# Designing a minibinder against peptidoglycan-associated lipoprotein

Our target is the peptidoglycan-associated lipoprotein of Mesorhizobium japonicum.

Here is its sequence: CASKKTPNNAADLGLNGAGAATPGSAQDFTVNIGDRIFFDTDSSSIRADAQTTLARQAQWLNQYKQYAIVVEGHADERGTREYNLALGARRAAAARDFLVSKGVASSRLKTISYGKERPVAVCDDISCWSQNRRAVTTLSGAGS

And here is the starting binder: MSEEVRDAVRRYIESRSRRDGLRLMSVALGDEESKELVEEIREIIAESENETDAIYDAAAALFRYFPELSDDEALLVAKLFVEELRRQ

Predicted structure:
Amino acid sequence: CASKKTPNNAADLGLNGAGAATPGSAQDFTVNIGDRIFFDTDSSSIRADAQTTLARQAQWLNQYKQYAIVVEGHADERGTREYNLALGARRAAAARDFLVSKGVASSRLKTISYGKERPVAVCDDISCWSQNRRAVTTLSGAGS
Amino acid sequence: MSEEVRDAVRRYIESRSRRDGLRLMSVALGDEESKELVEEIREIIAESENETDAIYDAAAALFRYFPELSDDEALLVAKLFVEELRRQ
């Protein structure tokens, strides 16, 4: 059975159009559009690079309206749990408001803050913390 | 929050001076509408393990009372409140 092998070339990873590059799929969103934006320390302001990414997200989401959307806000490990929950909430709200300003229906959008509880990188220095300062746009399938 | 307190906050943010910080504290401590905020920050100071944690938790409170402040402005004002209220 072909599905039992570990992928070992570009075709097995879906680069020939099977799933990963299919327009409108969740993988299309993650790979081709980008599902996350990043923030500066102690900031919930949308940077210029993040504005570009969110605009592309909005265009895609306006084309593929079947998806419900959850914007997840995150912080790095510095600060208290409560501060980071609040900062994550402000980050998620800023990203959500930007998407709404670009035409994404607000009824499709929910926000959640994970504060510092869902790190992408765990280490002792500043280079890892920048990866954790983020908002992630996640897609729910039909029915969510 | 009274306009007098909001104006004092703006002035302190612009100047970052000790004089404007002390003026903000004087106005806030005398203002009826800021009483809840001041009491909340006093509780944060009493419950926090250290001053740095108190400043972060005070900033979280300031996000609610002054939603118009940027994140770093809220931290700046939080630091002032925590430092000055600990001296009392």

Everything said here about structures and binding comes from computed predictions, with nothing measured.

## Round 1: D31N

We begin with D31N in a binder loop, and predicted binding stays about the same. The mutation trades a negative charge for a neutral amide of similar size, but neither side chain keeps up any contact with the target. Elsewhere, binder E40 comes near the similarly charged target E82, at no evident net cost. The starting design remains our reference, meaning the best design so far, on which each new round builds.

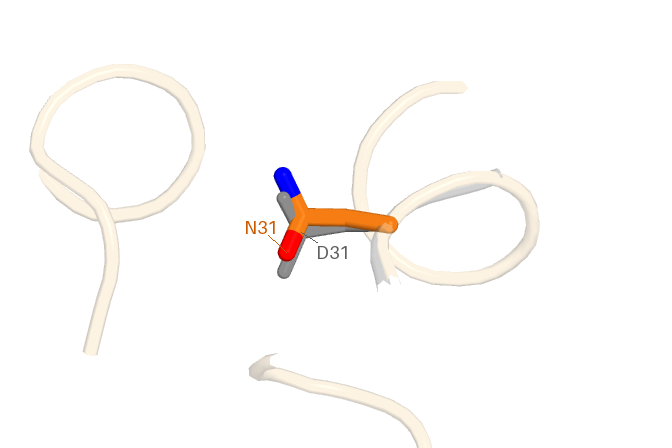
D31N, with the old binder overlaid on the new pose, the old side chain gray and the new one orange; target residues, blue in close-ups, are too distant to appear here. These views use one predicted model apiece and draw its polar contacts as dashes; the text follows the consensus of the predictions, so the two can differ.

## Round 2: L75V

Next comes L75V, in the binder's fifth helix, and the calculation strongly disfavors it. In the reference, the leucine rests against target D42. With valine there, the model cannot place the binder with any confidence. Both residues are hydrophobic, so why the difference? Valine is shorter, and it branches next to the backbone, which suits a helix less well. Lost reach or a less stable helix could be responsible. We keep L75.

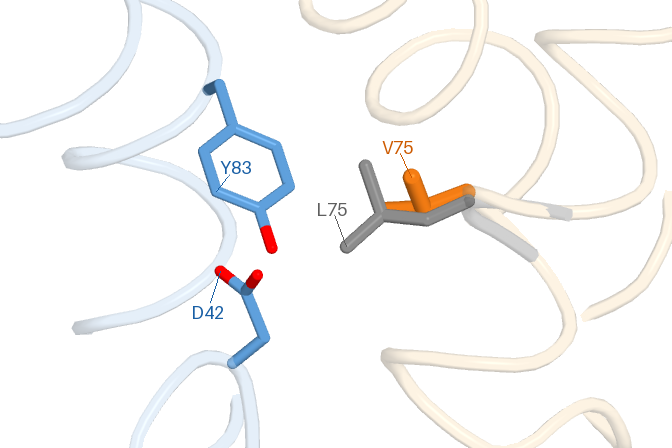
The binder's L75V mutation beside target D42 and Y83.

## Round 3: Y56K

Moving to the binder's fourth helix, we try Y56K, which is predicted to bind much worse. The tyrosine lies against target G79 and Y83, whereas the lysine variant has no reliable bound arrangement. Think about that surface: a glycine, which leaves the backbone accessible, and an aromatic ring. A broad, flat side chain plausibly covers it in a way that a flexible, charged lysine cannot. Y56 stays.

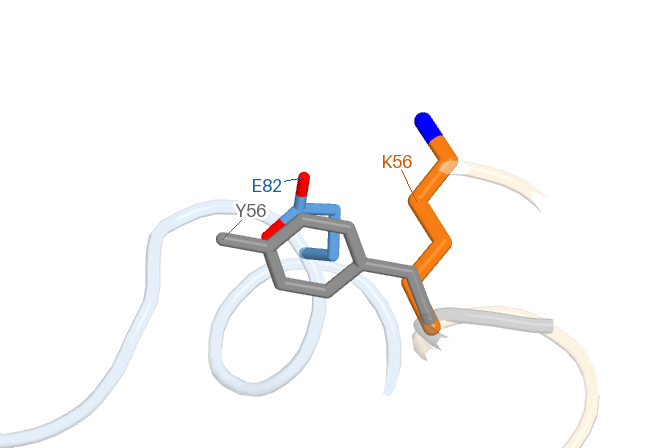
Y56K and target E82, with the old binder superimposed on the new pose.

## Round 4: D72H

With D72H, back in the fifth helix, the calculation shows no real preference. The binder's aspartate only grazes target D42, while the histidine forms a hydrogen bond to that residue's backbone. Notice that a new hydrogen bond need not improve a design, perhaps because polar groups must give up their bonds to water to make it. The reference is unchanged.

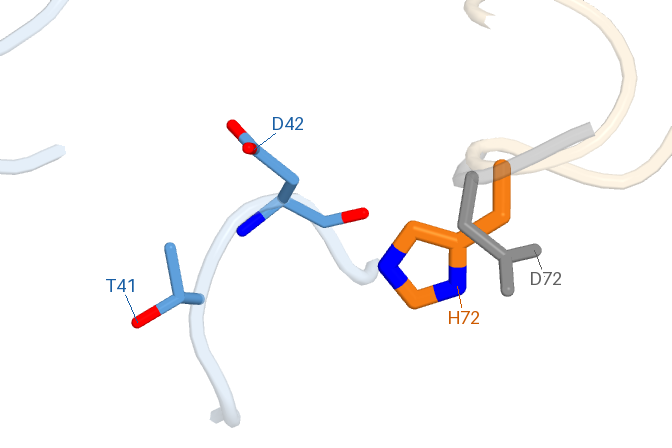
Binder D72H next to target T41 and D42.

## Round 5: D72K

At the same position, D72K is predicted to stabilize the complex. Where the aspartate brushed target D42, the lysine lightly touches both T41 and D42, and its binder neighbor D71 now settles against target L87.

A reasonable inference is electrostatic: we have replaced a negative charge near the acidic D42 with a positive one, although no salt bridge appears. That would also fit the indifferent result for histidine, which is mostly uncharged at neutral pH. We carry D72K forward in the new reference.

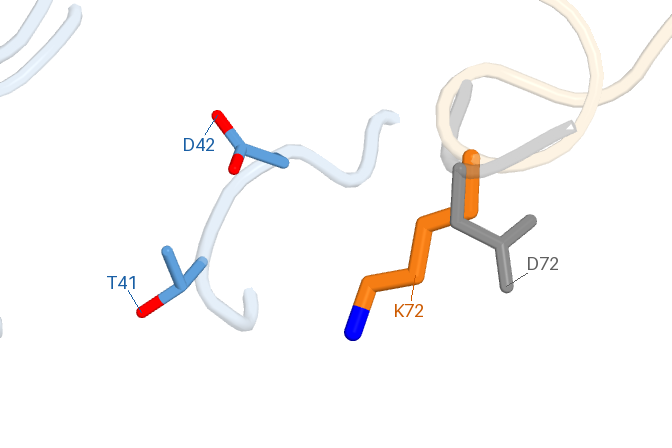
Binder D72K with the target's T41 and D42.

## Round 6: Y56K, A60M and S70E

Now Y56K, A60M and S70E arrive together, and the resulting design is far less likely to bind, by the model. In the reference's fourth helix, Y56 covers target G79 and Y83, while A60 just reaches target E82, Y83 and A86. Binder S70, in the following loop, skims target R90.

After the mutations, there is no trustworthy pose to inspect. Y56K was very damaging alone and may be enough to explain this, so we cannot judge A60M or S70E separately. None of them is kept.

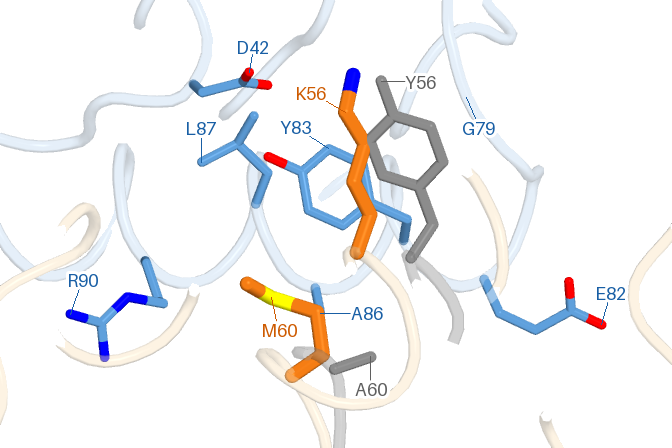
The Y56K and A60M mutations among target D42, G79, E82, Y83, A86, L87 and R90.

## Round 7: R87K

R87K, near the end of the binder's fifth helix, leaves the predicted stability of the complex essentially unchanged. The positive charge is preserved, and neither residue engages the target consistently. Binder D71 does lose its contact with target L87, which suggests that this contact was not the main source of the gain in round 5. We retain R87.

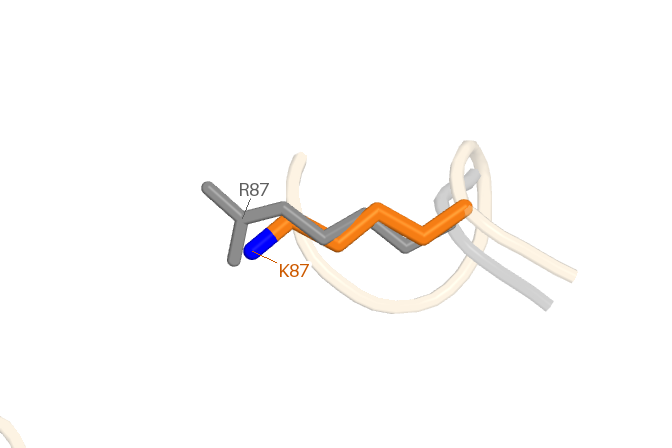
R87K in the binder, with no target residue near enough to show.

## Round 8: F63K

We turn to F63K in the fourth helix, a mutation predicted to destabilize the complex severely. The binder's phenylalanine nestles against Y83, A86 and R90, which lie along one face of a target helix. With lysine, the model no longer settles on a convincing pose.

An aromatic ring, a methyl group and the long side chain of an arginine make good partners for phenylalanine. Lysine probably fills that space poorly, and it would also bring a positive charge close to R90. The reference keeps F63.

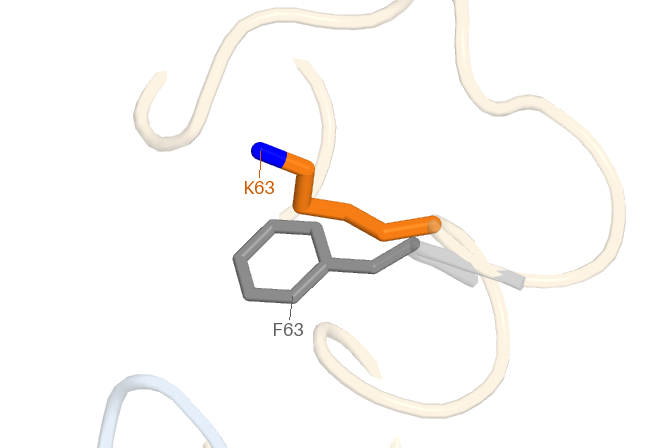
F63K, with the old binder laid over the new pose and no target residue within drawing distance.

## Round 9: T52E

The mutation here is T52E, also in the binder's fourth helix, and it is favored by the calculation. Neither the threonine nor the glutamate makes a lasting contact with the target, so the contacts do not explain the result. Glutamate is generally more comfortable in a helix than threonine, and it might steady the helix that carries binder Y56 and F63, but that is conjecture. T52E joins D72K in the reference.

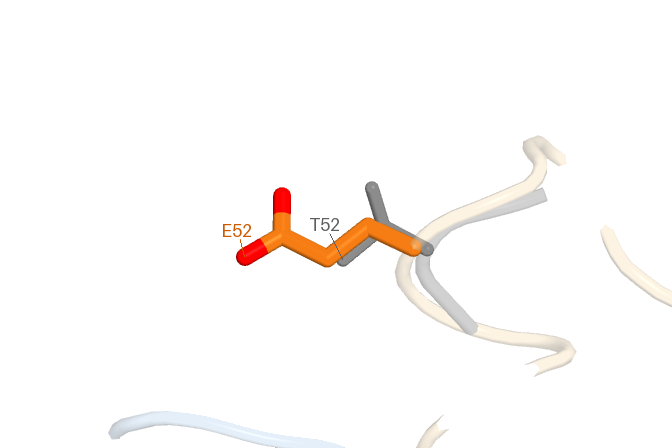
Binder T52E, with no target residue close enough to be included.

## Round 10: R87K

We try R87K again, now with T52E in place, and the design is predicted to bind neither better nor worse. As before, neither arginine nor lysine at this binder position has a steady partner on the target. Getting the same answer in both backgrounds suggests that the interface is indifferent to this conservative swap. It is not carried forward.

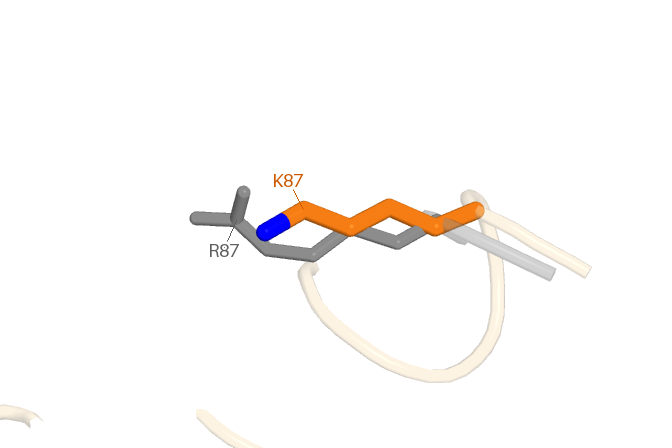
The binder's R87K mutation, too far from the target for any of its residues to be drawn.

## Round 11: A54E, Y56F and D71P

Taken together, A54E, Y56F and D71P are strongly disfavored by the calculation. This time we do have a pose to examine. Binder position 54, in the fourth helix, has no persistent target contact before or after. F56 preserves the tyrosine's packing against target G79 and Y83 and adds T80.

The larger chemical change is in the fifth helix. Binder D71 sits against target S43 and S44, hydrogen-bonds to both the backbone and side chain of S44, and forms a salt bridge with target R90. Proline touches target D42, S43 and L87 but supplies none of those polar interactions. Elsewhere, binder A60 gains packing against target Y83, and the backbone of binder P67 gains a hydrogen bond to R90, without rescuing the design.

Losing the aspartate's network is the natural suspect, though no variant isolates it. We discard the whole set.

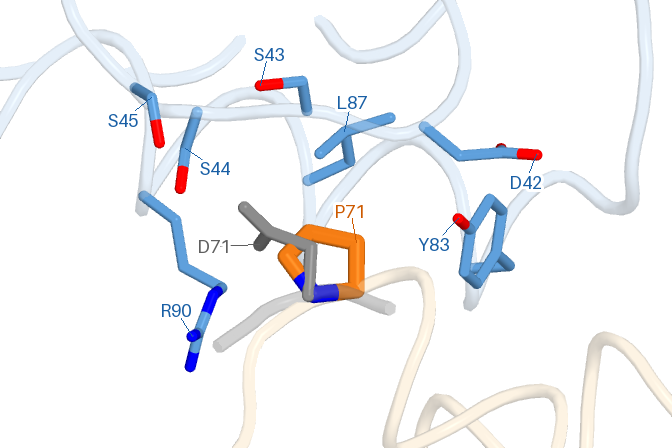
Binder D71P amid target D42, S43, S44, S45, Y83, L87 and R90.

## Round 12: A60Y

By the model, A60Y makes the design much less likely to bind. In the current reference, this small fourth-helix residue fits against target E82; with tyrosine, no dependable pose emerges. You have seen that aromatic rings appear to serve the binder well at 56 and 63, but between them there may simply be too little room for another. We stay with alanine.

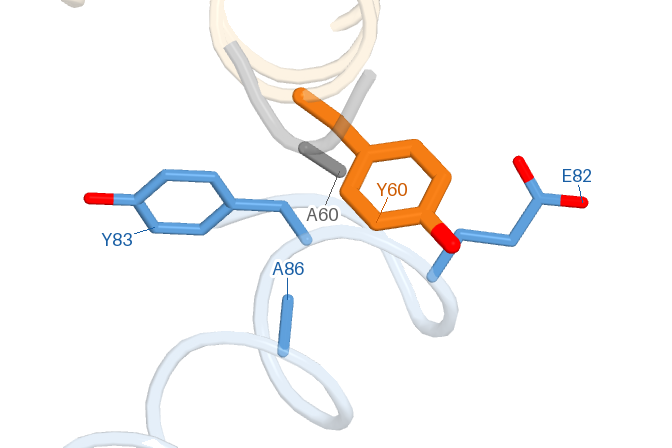
The binder's A60Y mutation with target E82, Y83 and A86.

## Round 13: S48A, E49D and S70A

This round combines S48A, E49D and S70A, all in binder loops, and the design is predicted to bind slightly better. Positions 48 and 49 have no sustained contact with the target in either version. At position 70, alanine grazes target R90 just as serine did. The contacts offer no explanation for this small gain, and we cannot assign it to any one mutation. All three enter the reference.

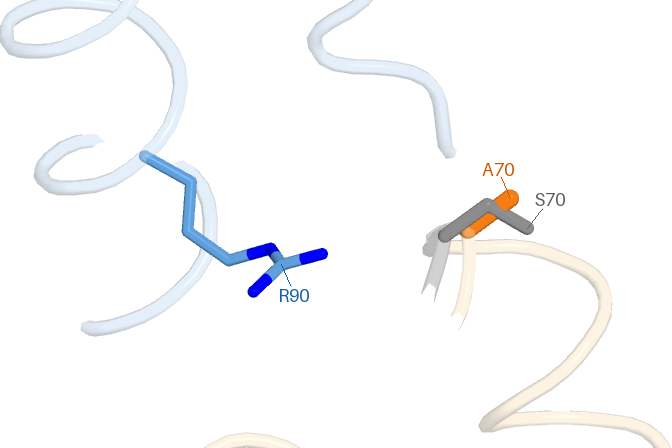
Binder S70A alongside target R90.

## Round 14: F63Q

Returning to the fourth helix with F63Q, we get a design predicted to bind far worse. The ring that lay against target Y83, A86 and R90 is gone, and the binder's placement becomes uncertain. Glutamine is neutral, so charge repulsion cannot be what this result shares with F63K. The likelier common cause is the loss of a large, nonpolar surface against the target helix. F63 remains.

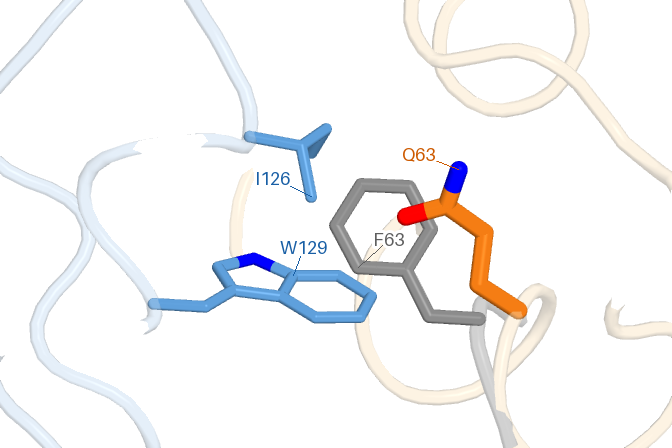
F63Q with target I126 and W129, the old binder overlaid on the new pose.

## Round 15: K72G

K72G removes a side chain from the binder's fifth helix, and the calculation disfavors it heavily. By now the reference lysine packs against target D42, which glycine hardly reaches. Binder Y56 gains contact with target T80, and binder D71 with D42, but these do not compensate. We have given up charge and packing together, and glycine also tends to loosen helices, so any of these could contribute. We keep K72.

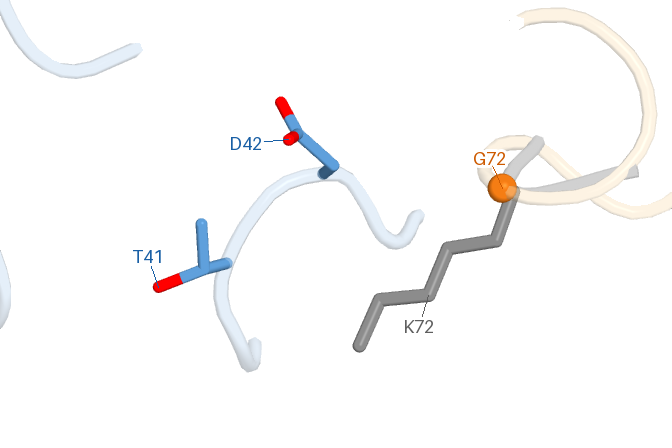
Binder K72G near target T41 and D42.

## Round 16: K72V

Putting valine there instead, K72V, is predicted to destabilize the complex greatly. Like lysine, valine rests against target D42. Binder Y56 again picks up target T80, while binder D71 gains packing against D42 and loses it against target S44.

So merely touching D42 seems insufficient. Across aspartate, histidine, glycine, valine and lysine, the simplest reading is that this position prefers a long, positively charged side chain that is at home in a helix. The reference stands.

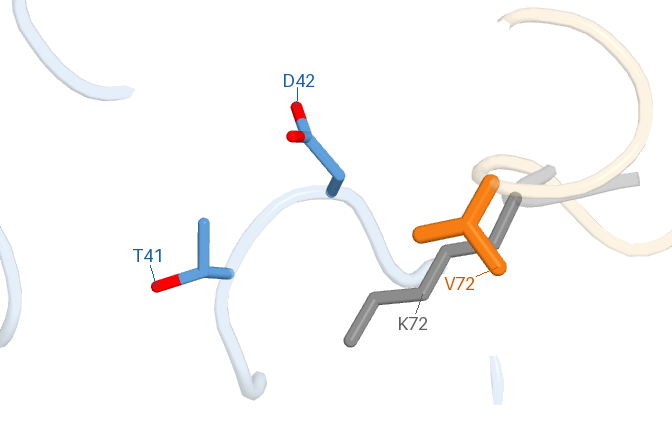
Binder K72V shown with target T41 and D42.

## What this target wants from a binder

The best design overall comes from round 13 and carries S48A, E49D, T52E, S70A and D72K. It is predicted to bind far better than the starting design, although confidence in its modelled interface is only moderate.

Here is its sequence: MSEEVRDAVRRYIESRSRRDGLRLMSVALGDEESKELVEEIREIIAEADNEEDAIYDAAAALFRYFPELADKEALLVAKLFVEELRRQ

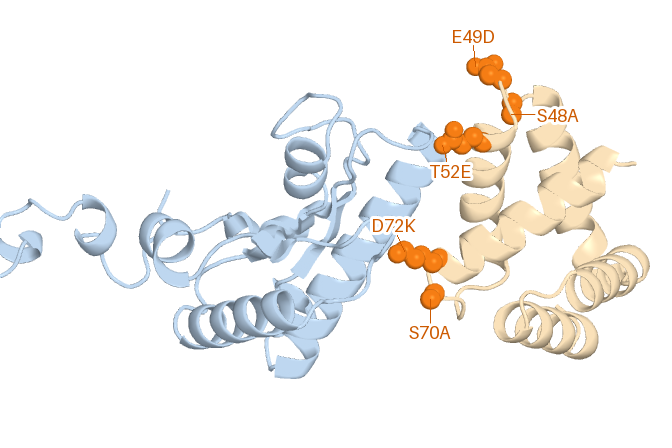
The whole final complex, with the target pale blue, the binder pale orange and the side chains that differ from the start as orange spheres.

So what should you take away? The predictions favor aromatic side chains on the binder's fourth helix: Y56 against target G79 and Y83, and F63 against target Y83, A86 and R90. Between them, they favor keeping position 60 small. Binder D53 and D57 meet target T80, binder A59 meets Y83, and the backbone of binder L69 hydrogen-bonds to R90, although no round tests those positions.

On the fifth helix, the predictions favor lysine at 72 beside target D42, and leucine at 75, reaching D42 and Y83. They also appear to favor aspartate at 71, linking target S44 and R90, though that evidence comes from combined mutations. Away from direct contact, glutamate at binder position 52 helps for reasons that remain unclear.

The choices to avoid, by the model, are lysine at 56, lysine or glutamine at 63, a bulky tyrosine at 60, glycine or valine at 72, valine at 75, and probably proline at 71. The predicted gains come from preserving the central packing while adjusting the residues around it.